The target is an ankyrin repeat domain-containing protein from Gammaproteobacteria.

Target sequence: MKKDKVKVTEEVLSDEKIKRFLDYRPYDQSSVDHHILLTAYRGLNESDFEKFIGFFQAENLDISAANKNGKTLLELAQQHNASEAYVNILQQAGS

Starting nanobody, numbered sequentially along the chain: QVQLQESGGGLVQAGGSLRLSCAASGSISSIFLTGWYRQAPGKQRELLASIFAGGTTSYADSVKDRFTISRDNAKNTVYLQINSLKPEDTAVYYCNSYARIGPGKSEEYWGQGTQVTVSS

Predicted complex (target, then binder):
Amino acid sequence: MKKDKVKVTEEVLSDEKIKRFLDYRPYDQSSVDHHILLTAYRGLNESDFEKFIGFFQAENLDISAANKNGKTLLELAQQHNASEAYVNILQQAGS
Amino acid sequence: QVQLQESGGGLVQAGGSLRLSCAASGSISSIFLTGWYRQAPGKQRELLASIFAGGTTSYADSVKDRFTISRDNAKNTVYLQINSLKPEDTAVYYCNSYARIGPGKSEEYWGQGTQVTVSS
């Protein structure tokens, strides 16, 4: 089982379960914004991720927050195969 | 600098209720996320509930039907109402906040904790 997108479900999650991704907290020096966003990217299918971005931005969390190496989630996702839909979501939300 | 002070803990009989308070002082306008955790002896610290400055709340499944997080913006205080208490809720309860120090950057602050002891 690959770590990236390790658990992607076809099931559409409730808003409550999608919002649970706002509860993730970093264990390193990464910003909490980046950690939450990365964890949602890894754990949600495309449609749930798009809905999550709405909740994320409503709390004024920063979609462009960088990890400890200065990389945004968009930059990381652009390097991954089969991430085009997530990249589009991130680009539209960041514009 | 942010300082967090918990209060409202104590000894309570099973089935009872407490309201825990997390009062923030210092550079409080930059706080955007506050959570309540607990840690029982021999267990890992667990996140119970969180509230964002914009009002979004969330709860751990173990407590979502008994605990309520809320915020009084005028007092810069976040509350955790803890109802129907059980002996297994006995723990030190901590509040934790994240505050902005720049775009996408934050600092994490912890309170000292308040003891909740539930007797049967």
């Amino acid at each position: 089982m690959k770590k990236d997108k390790v658990k992607v479900t076809e099931e559409v999650l409730s808003d409550e379960k999608i919002k649970r991704f706002l509860d993730y907290r970093p264990y390193d020096q990464s910003s909490v914004d980046h950690h939450i966003l990365l964890t949602a990217y890894r754990g949600l299918n495309e449609s749930d991720f798009e809905k999550f971005i709405g909740f994320f931005q409503a709390e004024n969390l920063d979609i462009s927050a960088a990890n400890k190496n200065g990389k945004t989630l968009l930059e990381l996702a652009q390097q991954h195969n089969a991430s085009e839909a997530y990249v589009n979501i991130l680009q539209q939300a960041g514009s | 600098q942010v300082q967090l002070q918990e209060s409202g803990g104590g000894l309570v009989q099973a089935g009872g209720s407490l309201r825990l308070s997390c009062a923030a002082s210092g550079s409080i306008s930059s706080i955007f996320l506050t959570g309540w955790y607990r840690q029982a002896p021999g267990k890992q610290r667990e996140l119970l509930a969180s509230i964002f400055a914009g009002g979004t709340t969330s709860y751990a499944d173990s407590v979502k039907d008994r605990f309520t997080i809320s915020r009084d913006n005028a007092k810069n205080t976040v509350y955790l109402q803890i109802n129907s208490l059980k002996p297994e809720d006995t723990a030190v309860y901590y509040c934790n906040s994240y505050a902005r120090i720049g775009p996408g950057k934050s600092e994490e602050y912890w309170g000292q904790g308040t003891q909740v002891t539930v007797s049967s």

All structures and outcomes here are a structural model's predictions, plausible but untested by experiment.

The first variant makes the change Gly54→Lys in the binder's CDR2, where the glycine backbone hydrogen-bonds to target Glu59. It ranks better and becomes the parent sequence. Lys54 keeps that bond and lays its side chain against Glu59, while binder Ala53 and Gly55 gain backbone bonds to the same glutamate. The long side chain probably helps seat the loop.

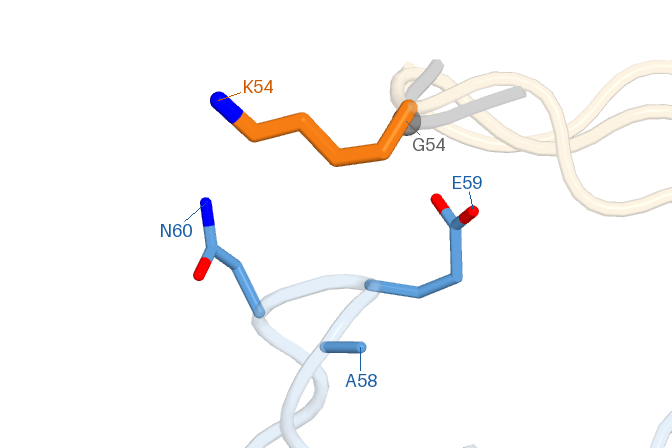
Gly54→Lys, with the old residue in gray, the new one in orange, and target Ala58, Glu59 and Asn60 in blue. These views use one predicted model apiece and draw its polar contacts as dashes; a bond that most other predictions lack is treated as absent in the text.

Next come Phe52→Leu in CDR2 with Tyr98→His and Gly104→Lys in CDR3. Phe52 rests on target Leu22, Glu59 and Leu61, Tyr98 meets target Arg25 and Val32, and the Gly104 backbone bonds to target Ser31 and Asp62. This variant is a far poorer predicted binder, and the model cannot place it reliably. Shrinking two aromatic side chains may cost packing, but no single change can be blamed.

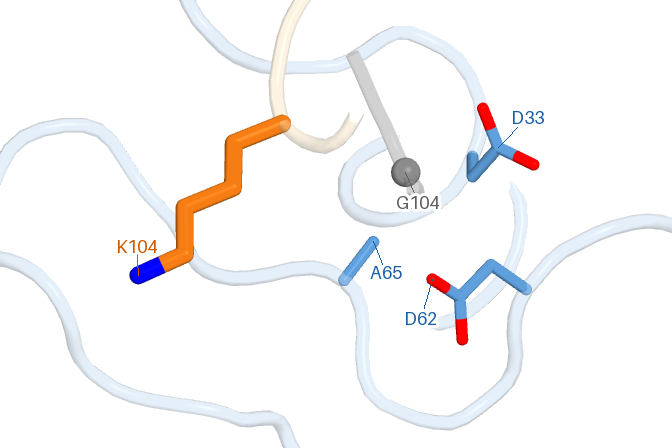
Gly104→Lys, overlaid on the parent's pose, with target Asp33, Asp62 and Ala65.

Leu33→Tyr alters a CDR1 residue that lies against target Arg25. The variant ranks far lower, with no dependable binding position. The rigid ring may be too large for the space beside the arginine.

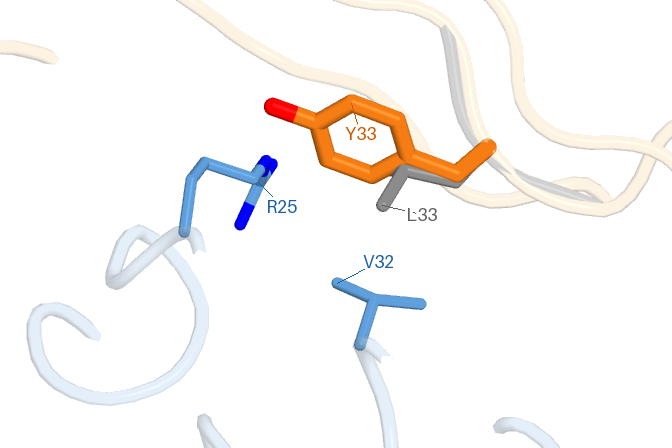
Leu33→Tyr, overlaid on the parent's pose, with target Arg25 and Val32.

Another variant combines Phe32→Arg and Leu33→Ala in CDR1 with Ser58→Thr in CDR2. Phe32 covers target Val32 and Leu61, Leu33 contacts target Arg25, and Ser58 hydrogen-bonds to target Asp23. The result is expected to be a stronger binder, and all three changes are carried forward.

Thr58 keeps the hydrogen bond and also nestles against Lys19, Arg20 and Asp23 on a target helix. Arg32 retains only the Leu61 contact, and Ala33 hardly reaches Arg25. Elsewhere, binder Tyr98 gains a bond to target Asp33, and binder Ser106 meets target Val32 and bonds to its backbone. Binder Leu47 and Phe52 lose contact with target Arg25 and Leu61, respectively. Threonine's extra methyl group may help, though this variant cannot separate the three effects.

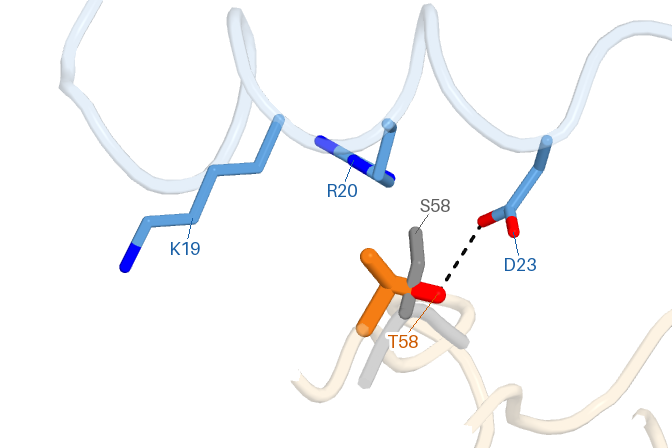
Ser58→Thr with target Lys19, Arg20 and Asp23.

Tyr98→Val replaces the ring that now touches target Arg25 and Val32 and bonds to target Asp33. By the model, this variant is much less likely to bind. Valine reaches only Arg25, and binder Ser106 loses its bond to the target backbone. A short, branched side chain apparently cannot span this surface.

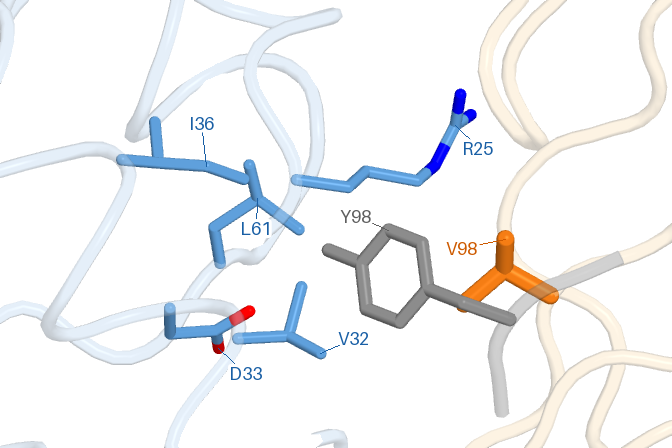
Tyr98→Val with target Arg25, Val32, Asp33, Ile36 and Leu61.

Tyr98→Phe removes just the hydroxyl, the group that bonds to target Asp33. It ranks worse. The ring still contacts target Arg25 and Val32, and binder Arg32 gains a salt bridge to Asp33, but binder Ser106 and Glu108 part from Val32 and Arg25, respectively. The drop is smaller than with valine, suggesting that both ring and hydroxyl contribute in this parent sequence.

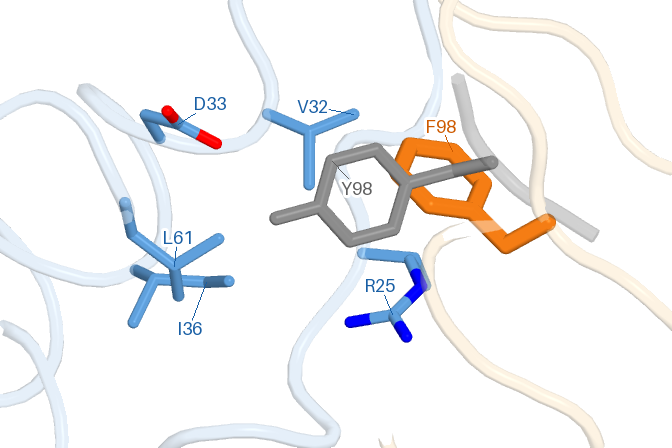
Tyr98→Phe with target Arg25, Val32, Asp33, Ile36 and Leu61.

Ser106→Ile changes the CDR3 serine that touches target Val32 and bonds to its backbone. The variant is expected to be a much weaker binder, and its placement is uncertain. Isoleucine has no hydroxyl to offer, and its bulk may crowd this edge of the interface.

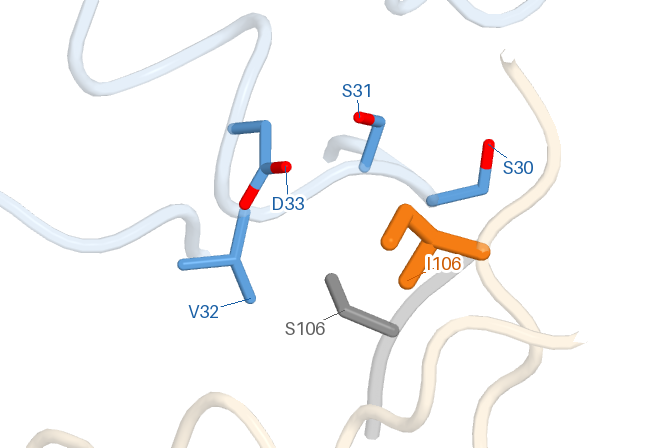
Ser106→Ile with target Ser30, Ser31, Val32 and Asp33.

Arg32→Phe restores the original CDR1 residue where arginine contacts target Leu61. This variant ranks higher and becomes the parent sequence. The ring again covers both Val32 and Leu61 of the target, although binder Tyr98 loses its hydrogen bond and binder Ser106 loses its bond and packing. Matching a hydrophobic patch seems to outweigh those losses, and the earlier three-change gain probably came from Ala33, Thr58 or both.

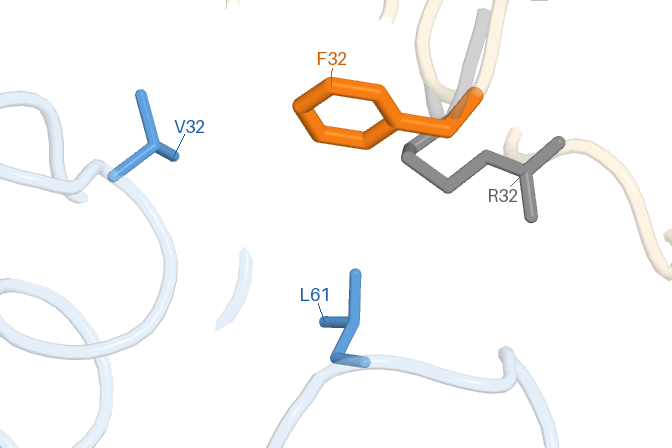
Arg32→Phe with target Val32 and Leu61.

Thr58→Ser is another reversion, at the residue that lies along target Lys19, Arg20 and Asp23 and bonds to the aspartate. It ranks far worse. The binder shifts, leaving Ser58 only grazing Arg20. Threonine's methyl group likely steadies this contact. Serine did bond to Asp23 when the binder had Leu33, so its effect may depend on the surrounding sequence.

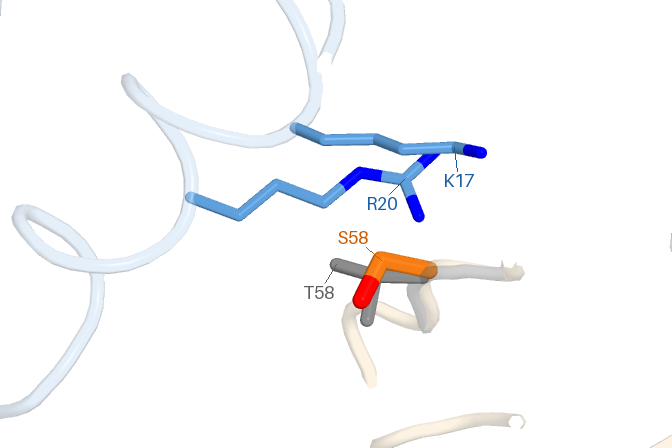
Thr58→Ser with target Lys17 and Arg20, the parent overlaid on the variant's pose.

Gly55→Ala adds a methyl group where the CDR2 backbone bonds to target Glu59. The result is a much poorer predicted binder that the model cannot dock with confidence. The loop may need backbone angles that only glycine adopts easily.

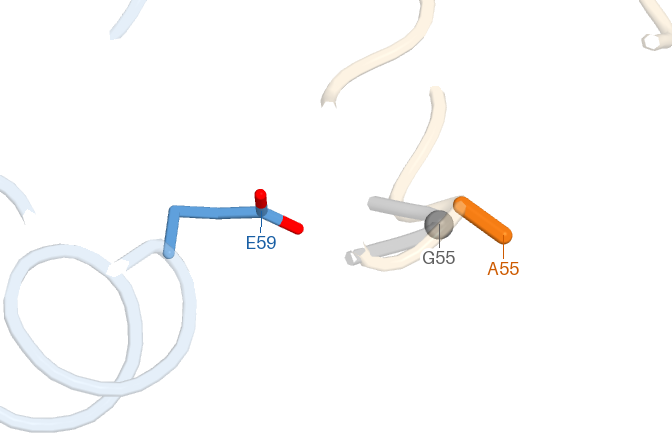
Gly55→Ala, overlaid on the parent's pose, with target Glu59.

Gly55→Lys, Tyr98→Phe and Arg100→Val are then made together. Gly55 bonds to target Glu59, Tyr98 rests on target Arg25 and Val32, and Arg100 in CDR3 forms a salt bridge with target Asp33. The combination ranks far lower and yields no trustworthy complex. Losing the glycine or the charge pair could each explain this, and the missing hydroxyl may add to it.

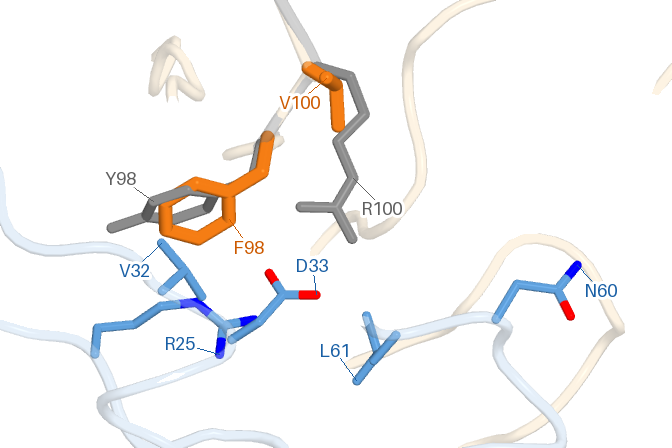
Tyr98→Phe and Arg100→Val, overlaid on the parent's pose, with target Arg25, Val32, Asp33, Asn60 and Leu61.

Tyr59→Phe affects a CDR2 residue that brushes target Arg20. It ranks about the same, and the parent sequence is kept. Phenylalanine makes the same glancing contact, so the hydroxyl appears to matter little here.

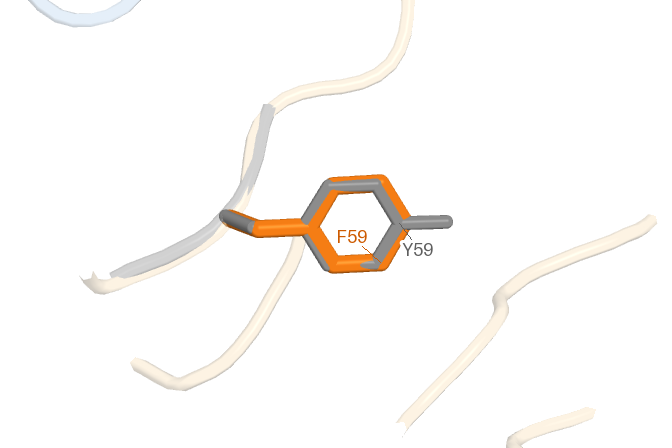
Tyr59→Phe, with no target residue near enough to be drawn.

Arg100→Ser changes only the binder's salt-bridge partner for target Asp33. The model finds this variant far less likely to bind and gives it no reliable position. Serine is short and neutral, which suggests that arginine's reach, charge or both are needed.

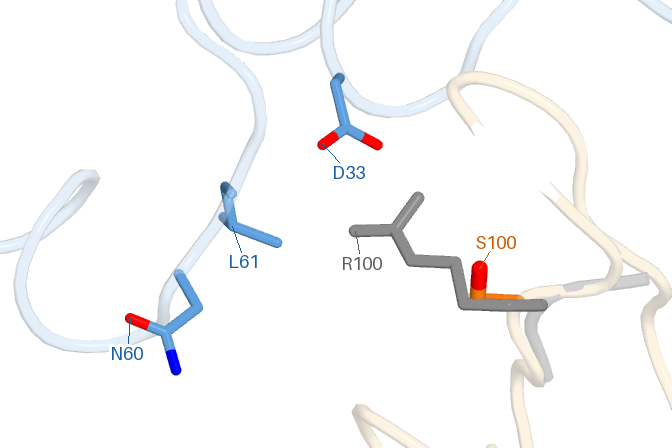
Arg100→Ser, overlaid on the parent's pose, with target Asp33, Asn60 and Leu61.

The next variant joins Ser50→Phe, Tyr98→Phe and Gly104→Asn. Ser50 in CDR2 hydrogen-bonds to target Asp23, Tyr98 contacts target Arg25 and Val32, and Gly104 now just skims target Ser31. It ranks far worse, with no clear binding arrangement. A large ring in place of Ser50 would remove a bond and could crowd the aspartate, but the other changes may share responsibility.

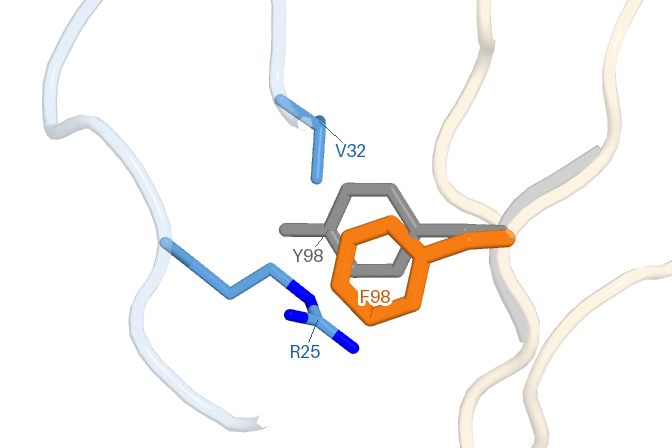
Tyr98→Phe, overlaid on the parent's pose, with target Arg25 and Val32.

Lys54→Leu swaps the residue that lies against target Ala58 and Glu59 and bonds to the latter through its backbone. The variant is expected to be a far weaker binder, and no convincing complex emerges. Since glycine was tolerated here, lost charge is unlikely to be the whole reason. Branched, nonpolar leucine may fit poorly where flexible lysine can drape along the glutamate.

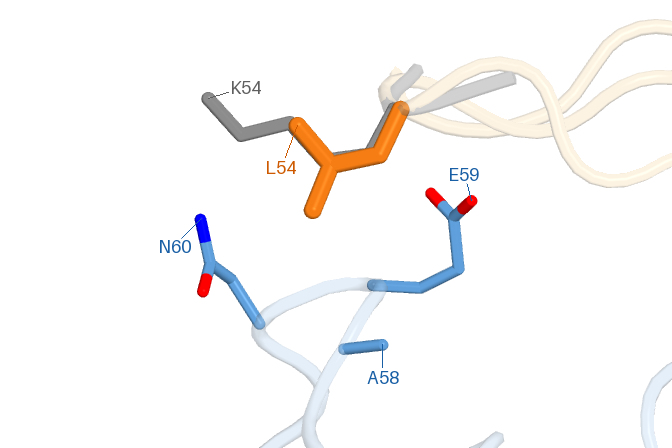
Lys54→Leu, overlaid on the parent's pose, with target Ala58, Glu59 and Asn60.

Ser106→Lys lengthens a side chain that now only grazes target Val32. This variant ranks much lower. Lys106 forms a salt bridge with target Asp33, but the binder shifts, taking Phe32 off target Leu61 and Tyr98 off target Val32. The new charge pair seems to come at the cost of more valuable hydrophobic packing.

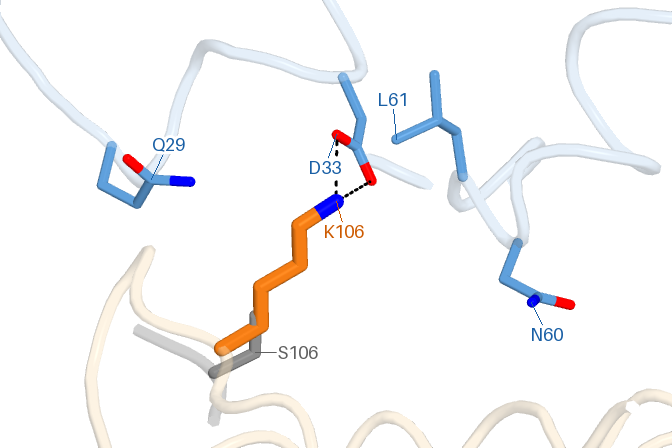
Ser106→Lys with target Gln29, Asp33, Asn60 and Leu61, the parent overlaid on the variant's pose.

The best design is the parent sequence established by Arg32→Phe. It differs from the start by Leu33→Ala, Gly54→Lys and Ser58→Thr, ranks far better than the start, and has a confidently predicted interface.

Final sequence: QVQLQESGGGLVQAGGSLRLSCAASGSISSIFATGWYRQAPGKQRELLASIFAKGTTTYADSVKDRFTISRDNAKNTVYLQINSLKPEDTAVYYCNSYARIGPGKSEEYWGQGTQVTVSS

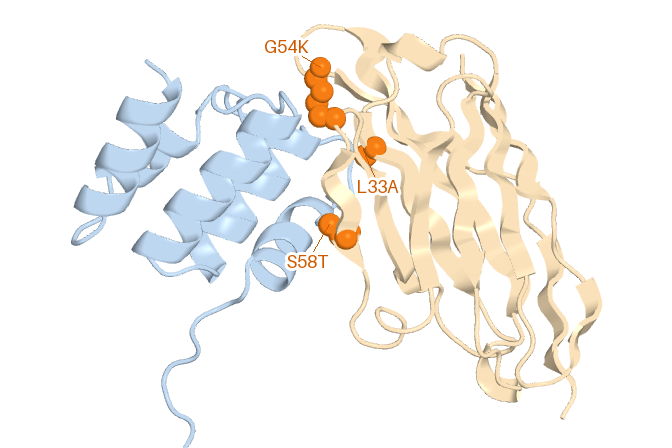
The final complex, with the target in pale blue, the binder in pale orange, and side chains that differ from the start as orange spheres.

The predictions favor a binder whose CDR2 grips two acidic target residues. Target Glu59 takes backbone hydrogen bonds from binder residues 53 to 56, with flexible lysine preferred at 54, glycine at 55, and the Phe52 ring alongside, reaching target Leu22. Target Asp23 pairs with small hydroxyl side chains at binder positions 50 and 58, where Thr58 adds packing. The binder's framework supports this side, with Leu47 against target Asp23 and Asp61 in a salt bridge with target Arg20.

Elsewhere, the model prefers aromatic binder residues, Phe32 over target Val32 and Leu61 and Tyr98 across target Arg25 and Val32, plus a long, positive Arg100 facing target Asp33. In the binder, it disfavors a bulky ring at 33, leucine at 54, a side chain at 55, trimming Thr58, Tyr98 or Arg100, and enlarging Ser106, even when that adds a salt bridge.